Q: The target is 2-oxo-4-hydroxy-4-carboxy-5-ureidoimidazoline decarboxylase from Actinomycetes, with the sequence: MGLEGFNAVDAGSARGELLTCCDVPWWADRLVEGRPYPDLAALLDAADEALGELTDADVDRALDAHPRIGDRATGQSATEQGAVRRDTKTLAALAEVNRRYEKRFDRVFLICATGLGADEILAAAERRLGNDDAGERAVVRDELRKIALLRLRKVVGG

The starting binder is: GLSPSERAKRRAELEELLEWIKYDAKIFAPQMGVENPEEYSDEDGDDVVSQLVRAQKEIRRELAQ

A: All structures and binding effects discussed here are computed predictions, not measurements.

Q: What happens on changing the binder's isoleucine 27 to leucine? It sits in the first helix, against the target's Pro67 and Ile69.

A: Predicted affinity increases, and this design becomes the parent sequence. Leu27 rests on the target's His66, while binder Tyr23 gains a hydrogen bond to the backbone of Pro67. Moving the side chain's branch point outward may improve the fit against this loop.

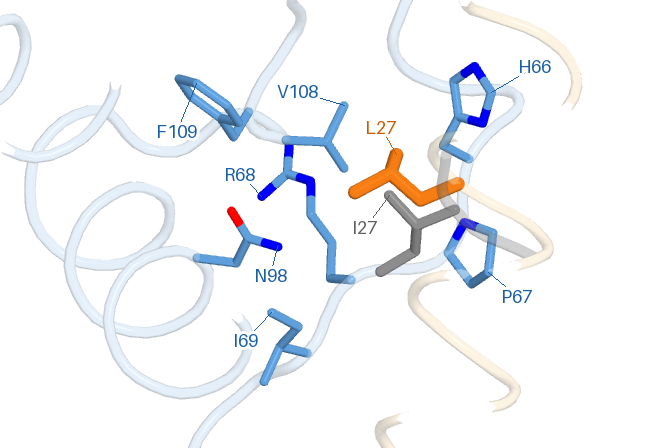
Isoleucine 27 to leucine near target His66, Pro67 and Ile69, with the old side chain gray, the new one orange and target residues blue. Each close-up shows one of several predicted models, with close polar atoms joined by dashes; the text counts only contacts that most of the models share.

Q: In the second helix, Leu52 contacts the target's Leu91. What about leucine 52 to arginine?

A: It ranks lower than the parent sequence, and no reliable binding arrangement emerges. A charged group probably makes a poor partner for the nonpolar Leu91.

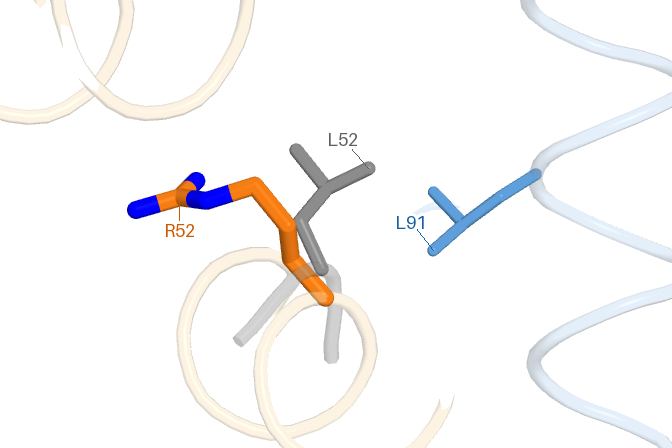
Leucine 52 to arginine beside target Leu91.

Q: And glutamate 13 to glutamine with tyrosine 23 to threonine? Glu13 grazes the target's Ser77, while Tyr23 lies along its Pro67, Arg68 and Ile69.

A: The pair gives a predicted loss and is dropped. Gln13 hydrogen-bonds to the target's Gln81, but Thr23 hardly reaches the loop. Losing the ring and its hydrogen bond is a plausible cause, though neither substitution is tested alone.

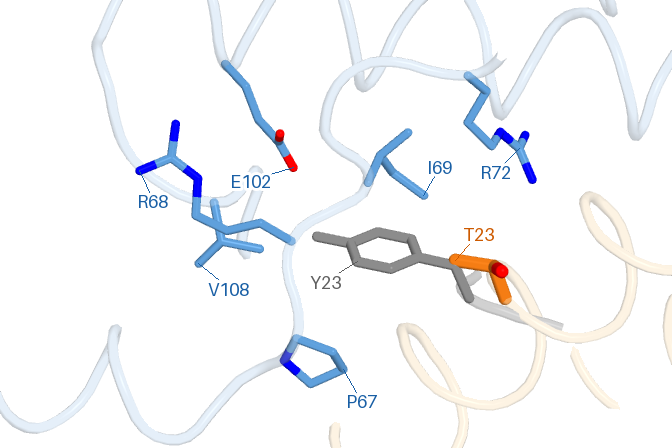
Tyrosine 23 to threonine near target Pro67, Arg68 and Ile69.

Q: Binder Arg10 skims the target from Gln81 to Val84, and the backbone of Pro30 hydrogen-bonds to target Arg151. How do arginine 10 to glutamate and proline 30 to glutamate fare?

A: Predicted affinity is essentially unchanged, so the parent sequence stays. Glu10 rests on the target's Ala83, and Glu30 keeps the backbone bond, which needs no particular side chain.

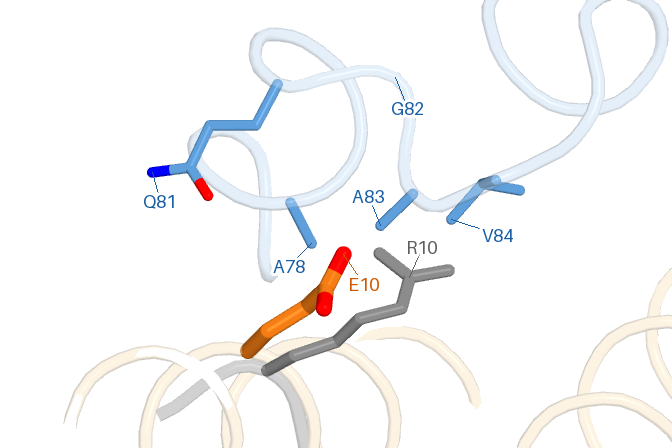
Arginine 10 to glutamate near target Gln81, Ala83 and Val84.

Q: What about proline 30 to asparagine with glutamine 31 to lysine? Next to Pro30's bond with target Arg151, Gln31 touches the target's Leu110 and Ile147 and hydrogen-bonds to its Ile111 backbone.

A: This is computed to be strongly unfavorable, and the binder has no dependable placement. It is discarded. Lysine may be responsible, since it puts a charge among nonpolar residues and cannot both donate and accept hydrogen bonds as an amide does.

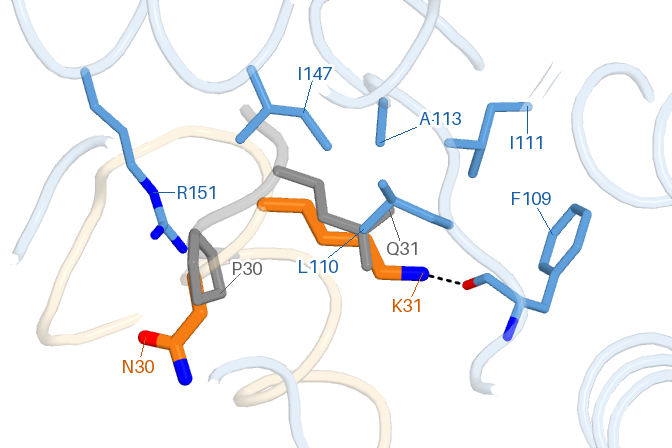
Glutamine 31 to lysine and proline 30 to asparagine near target Leu110, Ile111 and Arg151.

Q: Take tryptophan 20 to aspartate, proline 30 to aspartate and glutamine 56 to methionine. Trp20 covers the target's Ile69, Arg72 to Thr74, and Ala95. Pro30 has its backbone bond, and Gln56 has no lasting contact.

A: Together they are expected to enhance affinity, and all are carried forward. Asp20 forms salt bridges with the target's Arg72 and Arg99. Asp30 keeps the bond to Arg151 and touches target His66, while Met56 stays clear. Charge pairing could explain the gain, but this design cannot apportion credit.

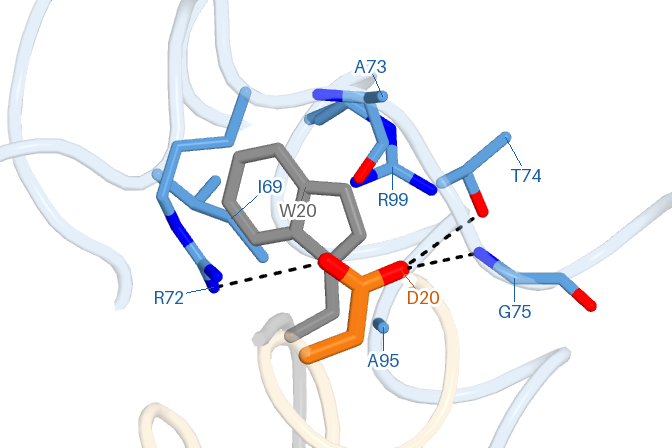
Tryptophan 20 to aspartate near target Arg72, Ala95 and Arg99.

Q: How about glutamate 19 to lysine, leucine 27 to aspartate and alanine 55 to glutamate? Glu19's backbone bonds to the target's Arg72, Leu27 contacts its His66, and Ala55 brushes its Thr88 and Leu91.

A: Predicted affinity decreases sharply, with no trustworthy model of the complex, so none is kept. Any could contribute: Lys19 brings positive charge near an arginine, and the other two replace nonpolar contacts with acids.

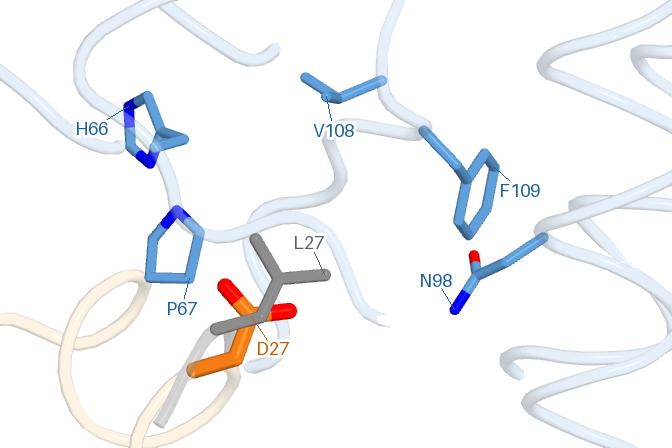
Leucine 27 to aspartate near target His66, Pro67 and Phe109.

Q: Binder Leu17 touches the target's Gly75, Thr79, Val84 and Ala92. What does leucine 17 to phenylalanine do?

A: It brings a predicted gain and joins the parent sequence. The ring lies on the target's Thr88, Leu91 and Ala92, probably covering that helix face more fully. Elsewhere, binder Glu62 gains a salt bridge with target Arg85.

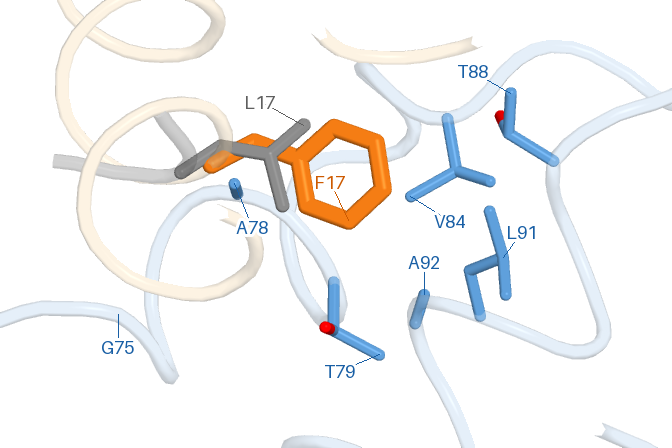
Leucine 17 to phenylalanine near target Thr88, Leu91 and Ala92.

Q: And isoleucine 21 to glutamate with aspartate 24 to tyrosine? Ile21 just reaches the target's Leu91, and Asp24 hydrogen-bonds to its Asn98 and Ala95 backbone.

A: The design ranks far lower and is set aside. Tyr24 contacts the target's Ile69, Leu91 and Ala95 but makes neither hydrogen bond, and Glu21 puts a charge against Leu91. Both changes may be costly.

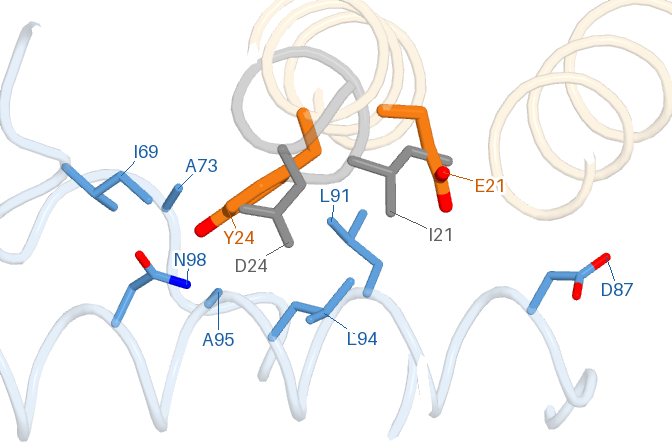
Aspartate 24 to tyrosine and isoleucine 21 to glutamate near target Leu91, Ala95 and Asn98.

Q: What follows from leucine 52 to phenylalanine and glutamate 62 to glutamine? The old residues contact the target's Leu91 and Arg85, respectively.

A: A large predicted loss, so the parent sequence stands. Phe52 reaches the target's Leu91 and Leu94, but binder Phe17 loses its contact with Leu91, suggesting crowding. Gln62 also gives up the salt bridge, so the cause is uncertain.

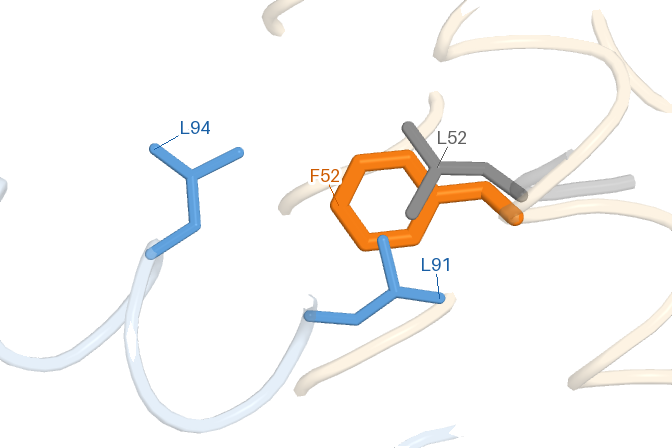
Leucine 52 to phenylalanine beside target Leu91 and Leu94.

Q: What about leucine 52 to lysine alone, at that same contact with target Leu91?

A: It is expected to reduce affinity greatly and is not retained. The binder finds no convincing position. Taken with the arginine and phenylalanine designs, this suggests a site suited to a medium-sized nonpolar side chain.

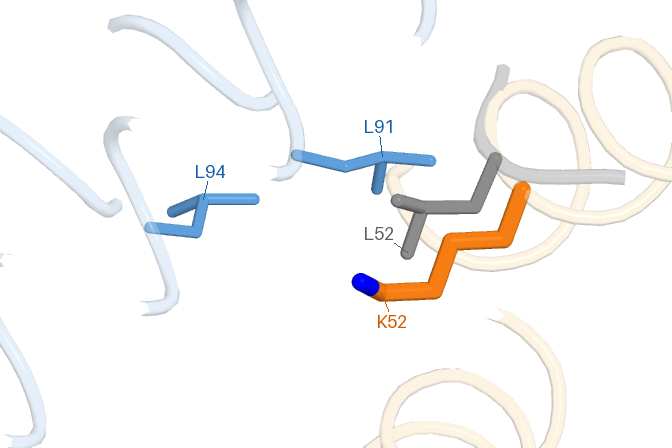
Leucine 52 to lysine beside target Leu91 and Leu94.

Q: Binder Glu16 touches the target's Thr74 and hydrogen-bonds to its Ser77, while Lys22 has no consistent partner. How do glutamate 16 to arginine and lysine 22 to glutamate compare?

A: They are computed to be favorable, and both enter the parent sequence. Arg16 only grazes the target's Ala73, Glu22 has no stable contact, and binder Glu62 loses its salt bridge. These contacts do not explain the gain.

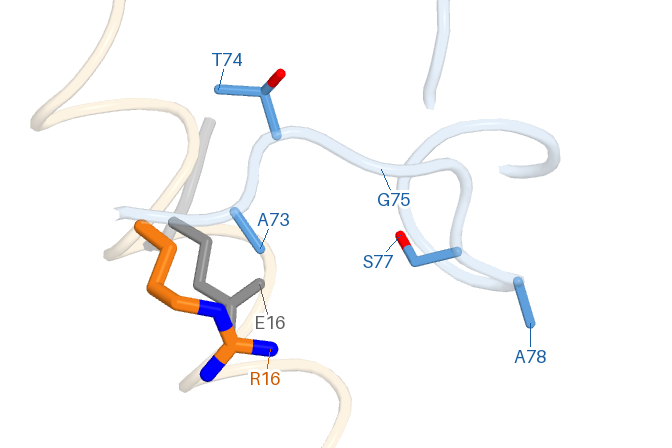
Glutamate 16 to arginine near target Ala73, Thr74 and Ser77.

Q: And glutamine 31 to leucine? Gln31 now hydrogen-bonds to the backbone of target Phe109 and Ile111, and touches Leu110 and Ile147.

A: Predicted affinity decreases steeply, so glutamine stays. Leu31 contacts the target's His66 instead, and binder Tyr23 and Asp24 each lose a hydrogen bond. Like lysine, leucine lacks the amide that apparently fastens this position to the target's backbone.

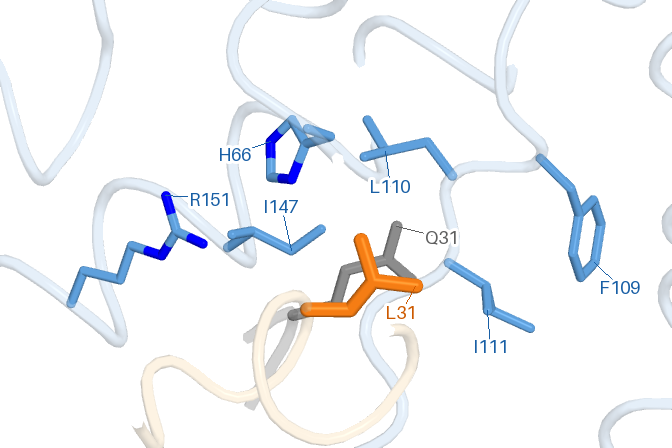
Glutamine 31 to leucine near target His66, Phe109 and Ile111.

Q: What of isoleucine 21 to leucine with serine 41 to alanine? Ile21 lightly touches target Leu91, and Ser41, in the binder's loop, has no regular contact.

A: This design ranks higher and becomes the parent sequence. Leu21 touches Leu91 just as lightly, and Ala41 gains no partner. The interface offers no explanation, though an effect on the binder's own fold is possible.

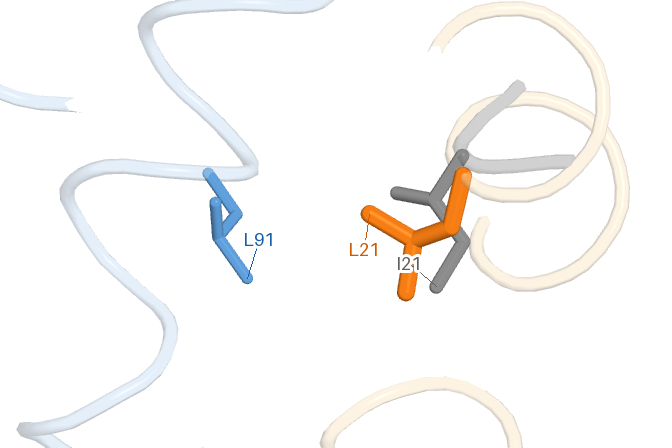
Isoleucine 21 to leucine beside target Leu91.

Q: Binder Asp20 pairs with the target's Arg72 and Arg99 and touches its Ala95. What does aspartate 20 to isoleucine do?

A: It is computed to be unfavorable and is left out. Ile20 makes only faint contact with Ala95, and the salt bridges disappear. This isolated substitution supports the inference that negative charge suits the spot better than a nonpolar group.

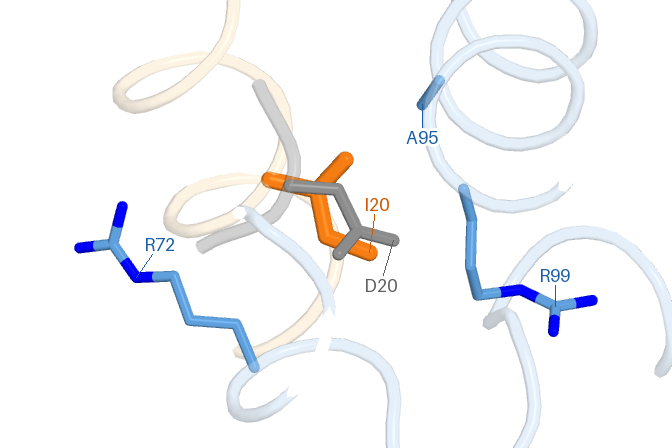
Aspartate 20 to isoleucine near target Arg72, Ala95 and Arg99.

Q: How about aspartate 24 to tryptophan, where Asp24 hydrogen-bonds to the target's Ala95 and Asn98?

A: The predicted loss is large, and aspartate remains. Trp24 spreads over the target's Ile69, Thr74, Leu91 and Ala95, but the hydrogen bonds vanish and neighboring binder contacts shift. As with tyrosine, a bulky ring seems a poor replacement for a small polar anchor.

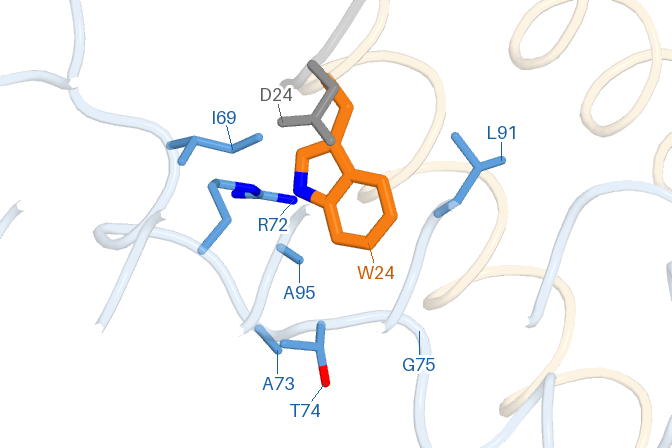
Aspartate 24 to tryptophan near target Ile69, Leu91 and Ala95.

Q: Binder Glu13 now rests on the target's Ser77 and Ala78. What about glutamate 13 to lysine?

A: It ranks about level with the parent sequence, which is kept. Lys13 touches the target's Gln81 instead. Tolerance of a charge reversal suggests that charge matters little here.

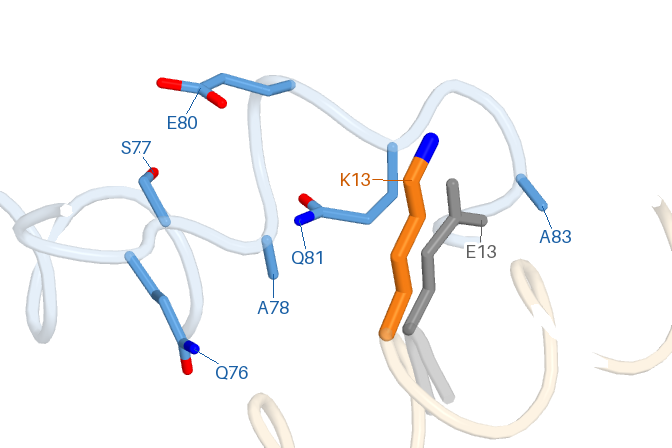
Glutamate 13 to lysine near target Ser77, Ala78 and Gln81.

Q: And phenylalanine 28 to glutamate? Phe28 sits among the target's Leu94, Phe109, Ile111, Ala113 and Ile121.

A: This is expected to reduce affinity severely and is not adopted. No credible bound structure results, probably because a charge replaces the ring in a hydrophobic pocket.

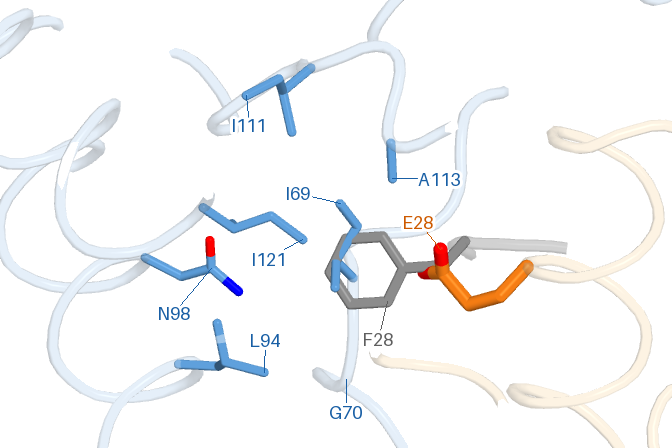
Phenylalanine 28 to glutamate near target Leu94, Ile111 and Ile121.

Q: Which design ranks highest overall?

A: The parent sequence formed by adding Leu21 and Ala41, which also carries Arg16, Phe17, Asp20, Glu22, Leu27, Asp30 and Met56. Its predicted affinity is far above that of the starting binder, and its interface is modelled with confidence.

Its sequence is: GLSPSERAKRRAELERFLEDLEYDAKLFADQMGVENPEEYADEDGDDVVSQLVRAMKEIRRELAQ

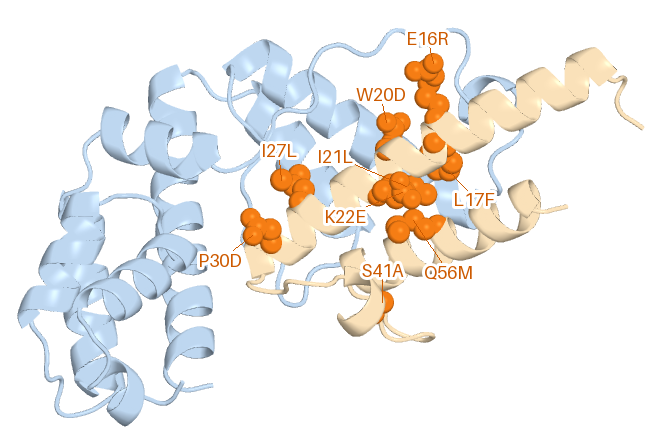
The whole final complex, with the target pale blue, the binder pale orange and side chains that differ from the start as orange spheres.

Q: What does this target want from a binder?

A: The predictions favor nonpolar contacts held in place by well-positioned polar groups. Binder Phe28 fills the hydrophobic pocket, Phe17 covers the target's Thr88 and Ala92, Leu52 meets its Leu91, and Leu27 meets its His66. Binder Gln31 supplies an amide for the target's backbone, Asp24 a small polar partner for its Asn98, and Asp20 an acid between its Arg72 and Arg99.

The evidence is less direct for binder Tyr23 along the target's Pro67 loop, and for Asp30, which forms a salt bridge with target Arg151 in the final model. Binder Val48, on target Ile121, and Glu58, paired with target Arg85, are never varied.

The predictions argue against charge at binder positions 28 and 52, large rings at 24 and perhaps 52, and removing the amide at 31 or the acid at 20. Extra contact surface does not appear to make up for losing those polar anchors.